Side-chain substitutions in a minibinder against a histidine kinase-like protein

The target was a histidine kinase-like protein from Evansella cellulosilytica, possibly a single domain of it. Its site comprised the N-terminus, neighboring helices and a connecting loop. All structures were modelled, and every effect on binding was a computational judgment of the predicted interface, not a measurement.

Target sequence: MLPFKKKIVEASNSVVHFLECHEDNFIDLWEKSILLHDGDIHQQKVRENGYKMYDLVKRALRNTISEGEMKQLAEKVAKERMEAEINIGEFVYNNNVGRSIVVSYVFQSGLSRNDLQLIIDKVNTYFDHFCFLVVSEYTSLKENEKC

Starting binder, 94 residues: GKVEELKEYLDELSDEYDFIAIAEEEEEDGEKYLYVSVYPVEKVGDKEEFKEVAKRAAEKLLELGIAEEEELKKVEAYYYGSHPSIVIILKLPN

This is the structural model for those sequences.
């Protein structure tokens, strides 16, 4: 493998390590920053969702999530929000809060300018991809919800 | 072994294309897993080039006996947008 490609792989692993060290800080900040539906949110459930989101970001950067796994999780998330009668826009907003915090951690991780651009592109690709899958599934479920 | 032969092949494959092809071993609860991934070097990856790299990686997994056709038939690639990629997850013998 060419040296510059090895550096990309090493940069991804370095960021994952930095993210691992900041997991609790992420959860605390994310929980305080998201939109919550009135009367329907338990702190434990919210934090569990946050830990899961953060784990998925780390796995995306390590290339350890398959497309099938992504689709299965997106289907579960969409179904849960549909059944709870939650506006899918809340998911989109909360997903973007998570992206913003992760991006800030990537900037703090000590990468070179070129490596930063590549890793930010990977983070954005993951968040865009998962958001697309969830919203697409939610839309499909709404269309099948007929009276 | 076979996994090291795969890693050497993927390293060479990565040098021929604007993609990274890599295999990494992980162990969880005494079970061994192999993660084989193909993804673009930059934000934009050519879909036809991706298909060729993914095909060659899959063919090598079959040739080395690391994967079965049935395992590979279940694997989906990400084709949406400009970032074509795949992650293949295989359980290795203990």
């Amino acid at each position: 493998m060419l040296p510059f490609k090895k550096k990309i792989v090493e940069a991804s692993n370095s960021v994952v390590h930095f993210l691992e060290c900041h997991e609790d800080n992420f959860i605390d900040l994310w929980e305080k920053s998201i939109l919550l539906h009135d009367g329907d949110i338990h702190q434990q459930k919210v934090r569990e969702n946050g830990y899961k989101m953060y784990d998925l970001v780390k796995r995306a950067l390590r290339n350890t999530i398959s497309e099938g796994e992504m689709k299965q999780l997106a289907e579960k998330v969409a179904k849960e929000r549909m059944e709870a009668e939650i506006n899918i826009g809340e998911f989109v907003y909360n997903n973007n809060v998570g992206r913003s915090i992760v991006v800030s951690y990537v900037f703090q991780s000590g990468l070179s300018r070129n490596d930063l651009q590549l890793i930010i592109d990977k983070v954005n690709t993951y968040f865009d991809h998962f958001c697309f899958l969830v919203v697409s599934e939610y839309t499909s479920l709404k269309e099948n919800e007929k009276c | 072994g076979k996994v090291e032969e795969l890693k050497e092949y993927l390293d060479e494959l990565s040098d021929e294309y604007d993609f990274i092809a890599i295999a990494e071993e992980e162990e969880e609860d005494g079970e061994k897993y192999l993660y084989v991934s193909v993804y673009p070097v930059e934000k934009v990856g050519d879909k036809e080039e991706f298909k060729e790299v993914a095909k060659r990686a899959a063919e090598k997994l079959l040739e080395l006996g690391i994967a079965e056709e049935e395992e590979l038939k279940k694997v989906e690639a990400y084709y949406y947008g400009s970032h074509p990629s795949i992650v293949i997850i295989l359980k290795l013998p203990n």

In the starting model, the binder's first helix and first strand lay against target Met1 to Val9. Its second and third strands met the target segment from Asn63 to Ser66, while its loops reached Glu67, Lys71 and the helix bearing Asp121, Thr125 and His129. Each round modified the baseline, meaning the best design so far.

Round 1 tested D11N/F19L, and predicted binding got far worse. Binder Asp11, in the first helix, had rested against target Met1, and Phe19, in the first strand, had formed a backbone hydrogen bond to target Lys5. The variant could not be placed confidently on the target. Leucine can make the same backbone bond, so any harm at position 19 was probably indirect. The starting design remained the baseline.

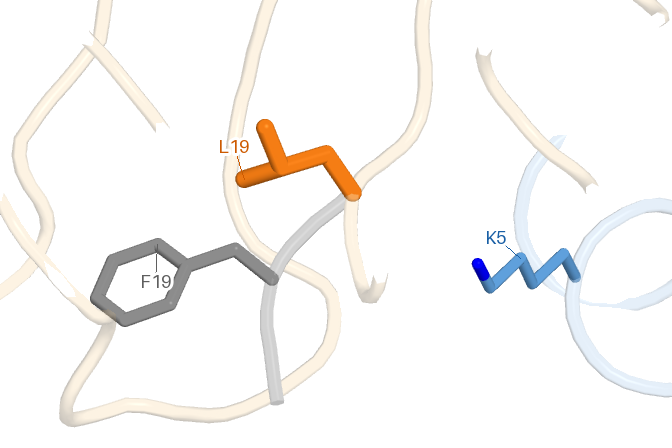
F19L beside target Lys5, with the old side chain gray, the new one orange and target residues blue. In every panel, a dashed line is a polar contact in that particular model; the discussion ignores those that don't recur across predictions.

In round 2, the predicted consequence of Y35N/E76N was greatly weakened binding. Binder Tyr35, in the second strand, had covered target Thr64, while loop residue Glu76 lay against target Glu67 and formed a salt bridge with Lys71. No reliable pose emerged. Losing either the aromatic surface or the negative charge could have been responsible, and the pair was dropped.

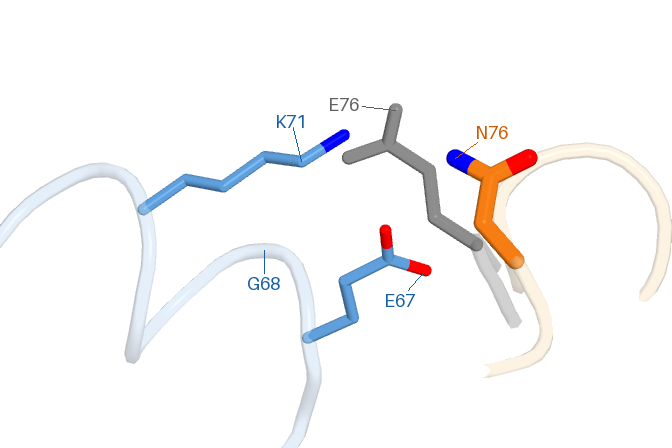
E76N with target Glu67, Gly68 and Lys71.

For this binder, Y39F/E76A in round 3 was predicted to hinder binding severely. Phe39, in the second strand, packed against target Asn63 as tyrosine had, despite lacking the hydroxyl. Ala76 still touched target Glu67 but could not pair with Lys71. The missing salt bridge was the likelier cost, although the two effects were not separated. The baseline stayed.

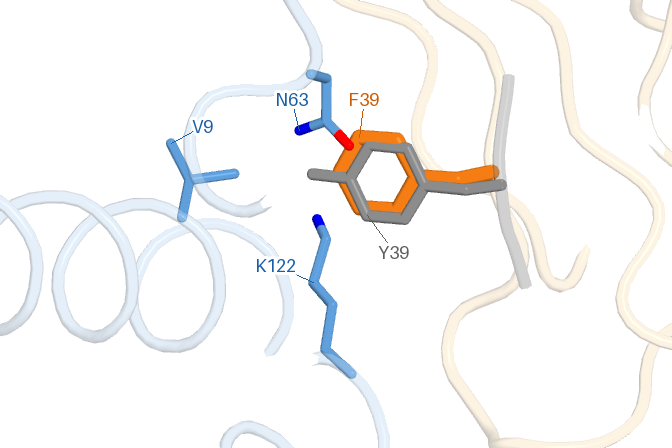
Y39F with target Val9, Asn63 and Lys122.

With V41A/A77N in round 4, modelled binding became much poorer. Both binder loop positions kept their contacts, 41 against target Lys5 and 77 only grazing Glu67. Elsewhere, binder Tyr80 gained contact with target His129, but binder Glu26 lost its salt bridge to target Arg62. This suggested an unfavorable shift across the interface, and neither substitution was kept.

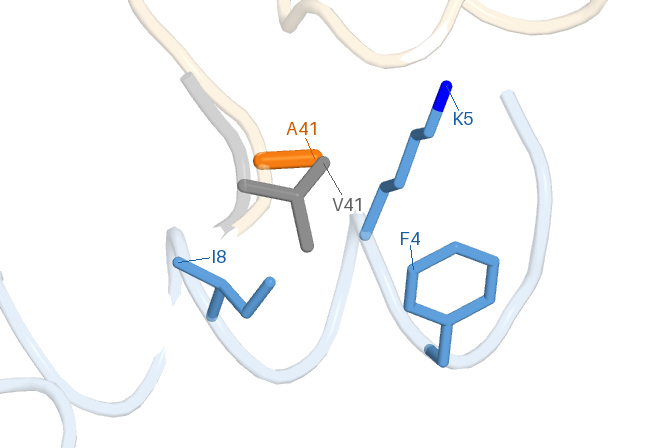
V41A with target Phe4, Lys5 and Ile8.

Round 5 introduced D11F/F19W, with much weaker binding as the computed result. Binder Phe11 still met target Met1, and Trp19 retained the backbone bond to Lys5. Binder Asp15 gained a hydrogen bond to the Met1 backbone, while binder Lys43 left target Asp121. These modest changes did not explain so large a drop. The pair was discarded.

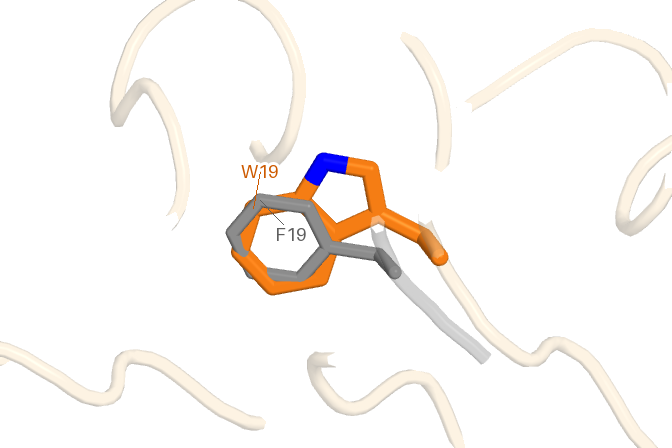
F19W, with no target residue close enough to be drawn.

F19L/I89L, in round 6, was predicted to impair binding badly. Binder Phe19 had supplied its backbone bond to target Lys5, and Ile89, in the third strand, had only brushed target Thr64, Ser66 and Glu69. No dependable pose was found. Leucine favors strands less than either original residue, so the binder's sheet may have suffered. The baseline was unchanged.

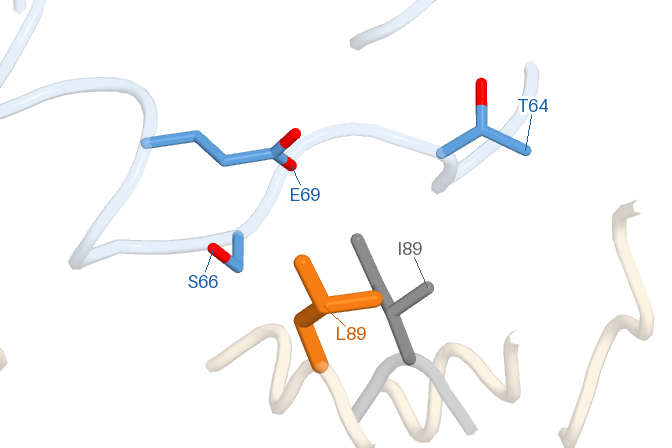
I89L with target Thr64, Ser66 and Glu69.

When it came to Y39H/V87M in round 7, predicted binding fell sharply. Binder Tyr39 had rested on target Asn63, and Val87, in the third strand, had fitted against the target stretch from Asn63 to Ser66. The variant's placement was uncertain. A long methionine may have suited that close fit poorly, though histidine could also have contributed. Both were set aside.

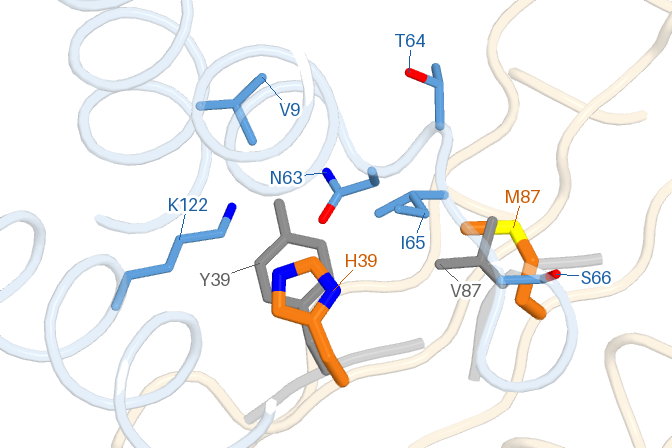
Y39H/V87M with target Val9, Asn63 to Ser66, and Lys122.

The expected consequence of Y17I/E76L in round 8 was far weaker binding. Binder Tyr17, in the loop after the first helix, had hydrogen-bonded to target Lys5 through the backbone, and Glu76 had paired with target Lys71. No trustworthy pose remained. Leucine approached glutamate in size but lacked its charge, again pointing tentatively to the salt bridge. The baseline held.

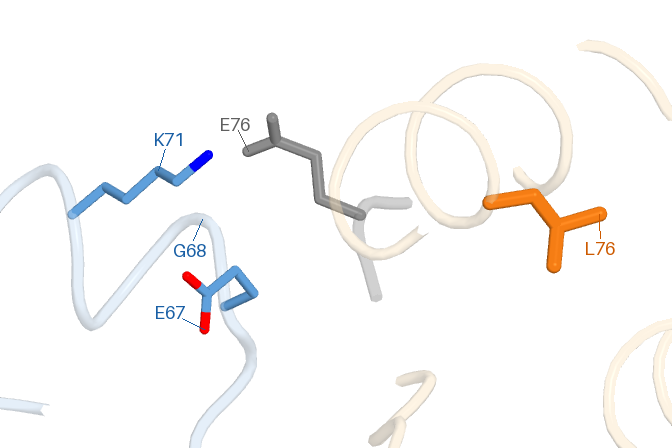
E76L laid onto the earlier design's pose, with target Glu67, Gly68 and Lys71.

In round 9, A21L/E76F strongly hindered predicted binding. Binder Ala21, in the first strand, had been in marginal contact with target Met1, and this variant also lacked a convincing pose. Phenylalanine at 76 put a nonpolar ring where the target offered charged Glu67 and Lys71, a plausible mismatch, but added bulk at 21 was another suspect. Neither was retained.

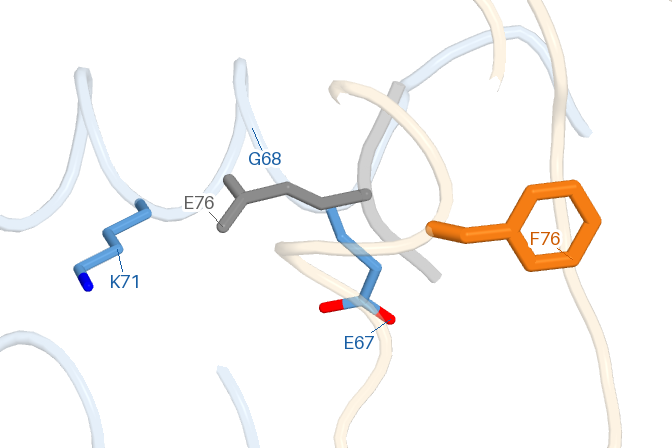
E76F with target Glu67, Gly68 and Lys71.

With S37K/Y78M in round 10, computed binding was much worse. Binder Ser37, in the second strand, had sat against target Asn63, and loop residue Tyr78 had spanned target Glu67 and His129. The complex could not be modelled with confidence. A long, charged lysine might have crowded Asn63, or the lost ring might have mattered; this round could not distinguish them. The baseline stayed.

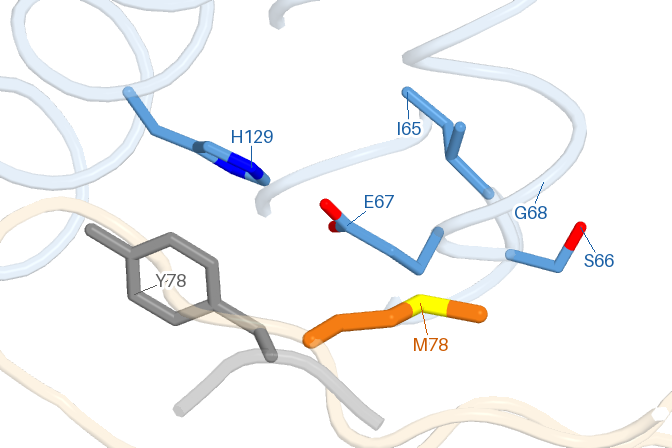
Y78M laid onto the earlier design's pose, with target Ile65 to Gly68 and His129.

Round 11 combined F19M/A21L, and the predicted outcome was severely weakened binding. The backbone bond from binder Phe19 to target Lys5 and the faint contact of Ala21 with Met1 gave way to an unresolved pose. Both substitutions lay on the same face of the first strand and may have disturbed packing within the binder. They were dropped.

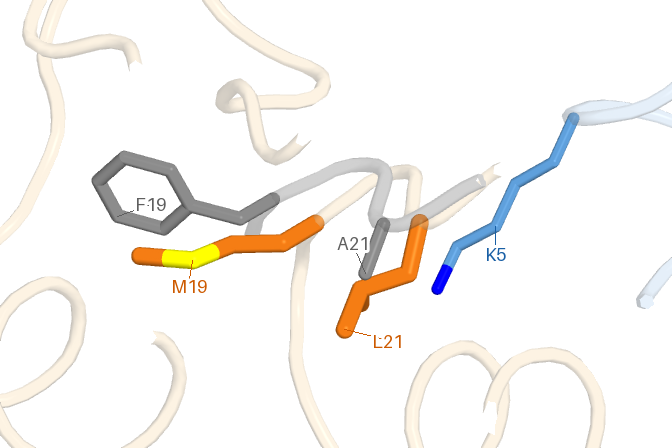
F19M/A21L with target Lys5.

For this binder, E24Q/S82G in round 12 was predicted to help binding. Glu24, in the first strand, had scarcely reached target Val9 and Arg62, whereas Gln24 hydrogen-bonded to the Arg62 backbone. An amide can donate a hydrogen bond to a backbone carbonyl, which a charged carboxylate cannot. Loop position 82 made no steady target contact as serine or glycine. Binder Ile89 settled against target Ser66, and Ser37 lost touch with Asn63. The new bond was a plausible source of the gain, though glycine may have helped the loop adjust. This variant became the baseline.

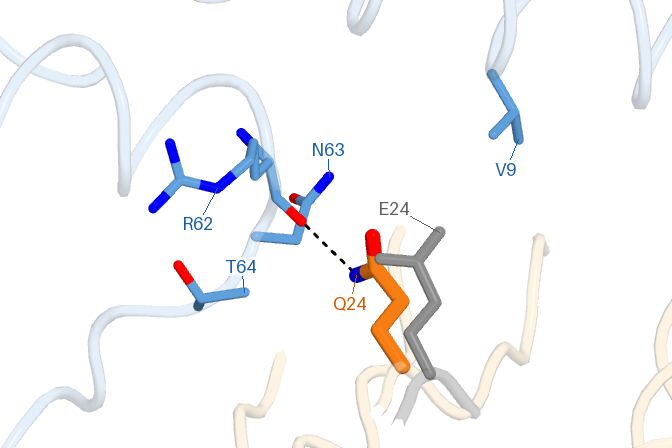
E24Q with target Val9, Arg62, Asn63 and Thr64.

As for D11L/A21L in round 13, predicted binding dropped far below the new baseline. Binder Leu11 kept the contact with target Met1, and Leu21 still only skimmed it. Binder Val41 gained target Phe4, and Tyr80 gained Asp128 and His129. However, binder Ser14 left target Met1, Ile22 left Val9, and the Glu26 salt bridge to Arg62 broke. The extra bulk apparently shifted the binder, and the pair was rejected.

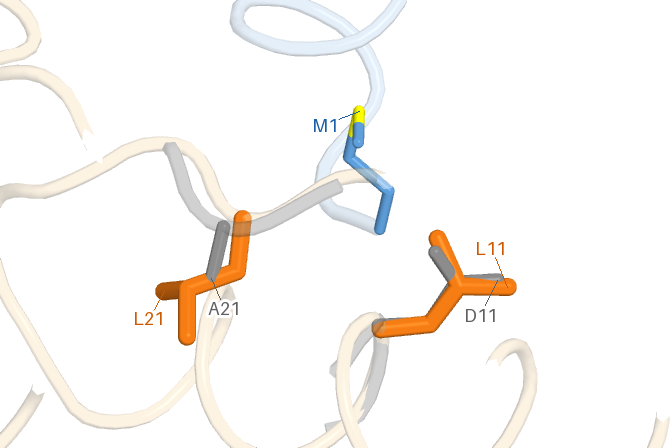
D11L/A21L with target Met1.

The predicted consequence of Y39Q/Y78M in round 14 was strengthened binding. Binder position 39 exchanged packing on target Asn63 for a hydrogen bond to Lys122, whose amino group suits glutamine's amide oxygen. Met78 preserved tyrosine's contacts with target Glu67 and His129. Binder Ile20 gained target Met1, Ser37 regained Asn63 and Tyr80 gained Asp128, while Ile22 lost Val9. Since Y78M was tolerated here, S37K became the likelier culprit in round 10, although the backgrounds differed. Both substitutions joined E24Q/S82G in the baseline.

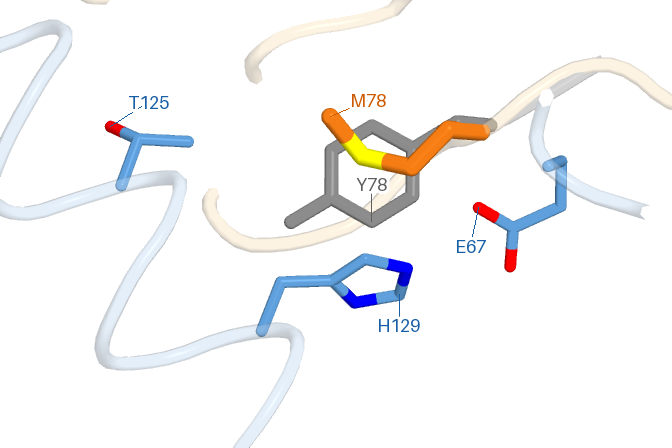
Y78M with target Glu67, Thr125 and His129.

Round 15 tested F19Y/Y80M, which was predicted to hinder binding greatly. Binder Phe19 had kept its backbone bond to target Lys5, and loop residue Tyr80 had lain across target Asp128, His129 and Phe132. No secure pose was obtained. Either a hydroxyl added within the binder or the ring removed from that target helix could have been costly. The baseline held.

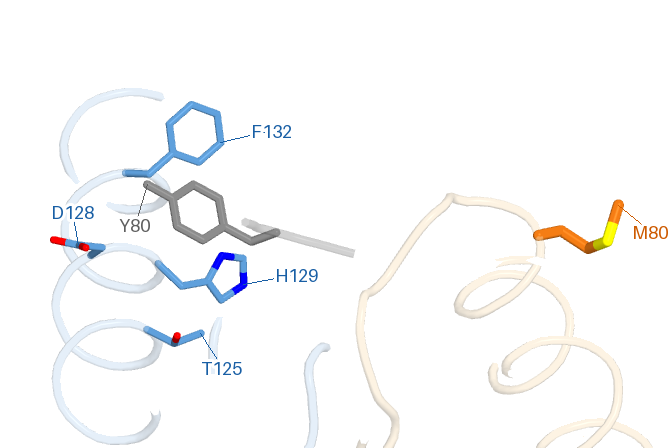
Y80M laid onto the earlier design's pose, with target Thr125, Asp128, His129 and Phe132.

With D18N/V87A in round 16, modelled binding deteriorated steeply. Binder loop position 18 remained at the fringe of target Lys5. Ala87 only grazed target Ile65 and Ser66, giving up valine's packing from Asn63 to Ser66. Binder Gln24 also lost its bond to target Arg62, and Lys43 left Asp121. Alanine was probably too small to support this region, and the pair was discarded.

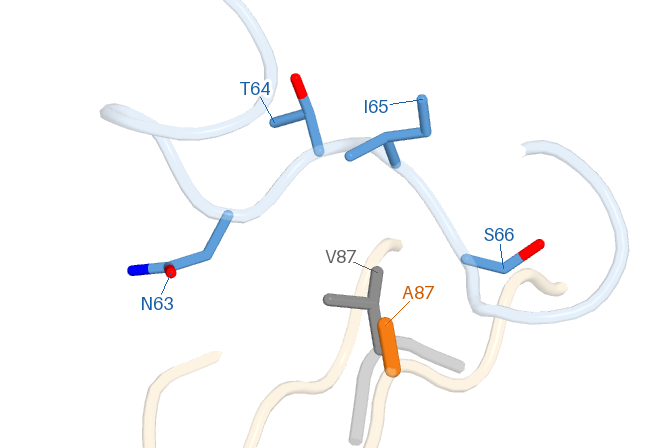
V87A with target Asn63, Thr64, Ile65 and Ser66.

In round 17, the computed effect of K7E/Y80M was weakened binding. Binder position 7, in the first helix, had no steady target contact with either charge. Met80 still met target Asp128 and His129 but no longer reached Phe132, and binder Met78 lost target Glu67. Aromatic packing at 80 therefore seemed useful, and the milder decline suggested that F19Y had added to the damage in round 15. The baseline was retained.

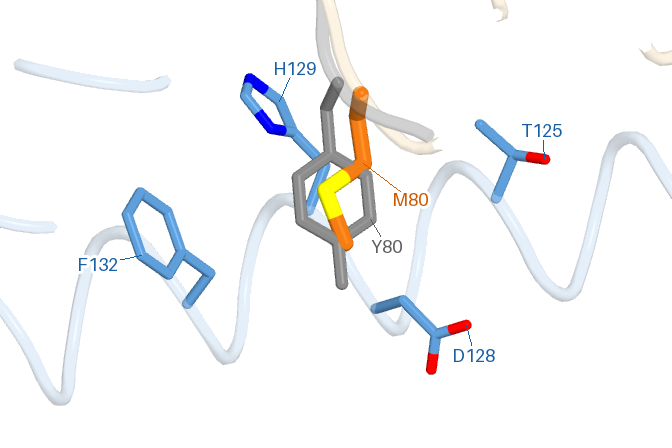
Y80M with target Thr125, Asp128, His129 and Phe132.

For this binder, S37T/V87H in round 18 was expected to hinder binding heavily. Thr37 kept serine's contact with target Asn63. His87 also touched Asn63 but lost Thr64, Ile65 and Ser66, while binder Ile20 left target Met1 and the Gln24 bond to Arg62 disappeared. The polar ring seemed a poor match for the space valine had filled. Neither substitution was kept.

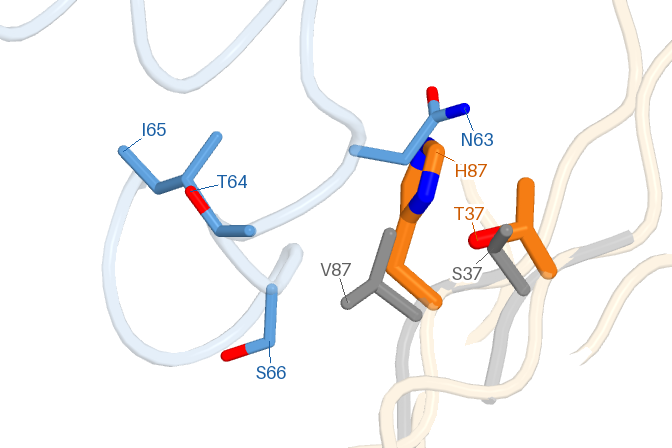
S37T/V87H with target Asn63, Thr64, Ile65 and Ser66.

The best design overall came from round 14 and carried E24Q/Y39Q/Y78M/S82G. Its predicted binding was far better than the starting design's, and its interface was modelled with confidence.

Final binder: GKVEELKEYLDELSDEYDFIAIAQEEEEDGEKYLYVSVQPVEKVGDKEEFKEVAKRAAEKLLELGIAEEEELKKVEAMYYGGHPSIVIILKLPN

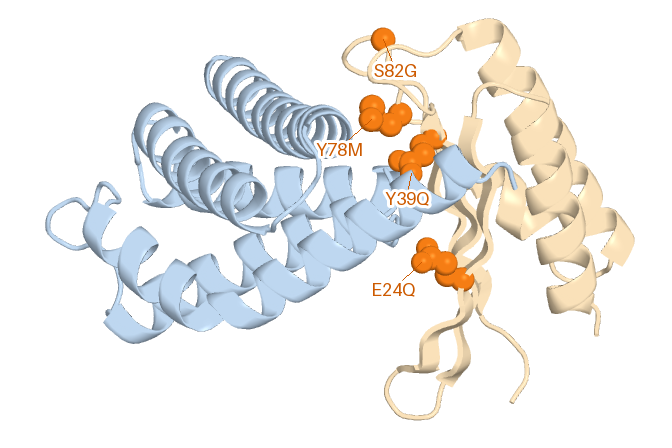
The whole final complex, with the target pale blue, the binder pale orange and side chains differing from the start as orange spheres.

Because every substitution was tested in a pair, the preferences at individual positions remained inferences. Around the target segment from Arg62 to Ser66, the predictions favored compact, branched binder Val87, flanked by Tyr35, a small Ser37 and Ile89. They also favored well-placed polar partners: binder Gln24 for the target Arg62 backbone, Glu26 for its charge, Gln39 for Lys122 and Glu76 for Lys71. Along the target helix from Asp128 to Phe132, an aromatic ring at binder position 80 was preferred, while methionine sufficed at 78.

At the target's N-terminus, the predictions favored leaving the binder's arrangement intact, with Asp11, Ser14, Asp15, Ile20 and Val41 packed against it and backbone bonds running from Ser14, Tyr17 and Phe19 to target Lys5. They argued against removing the charge at 76, changing the size or shape at 87, putting leucine at 21, or replacing Asp11 or Phe19. Phe19 appeared to matter even though its bond to the target used only the backbone, perhaps because its ring held the binder's strand in position.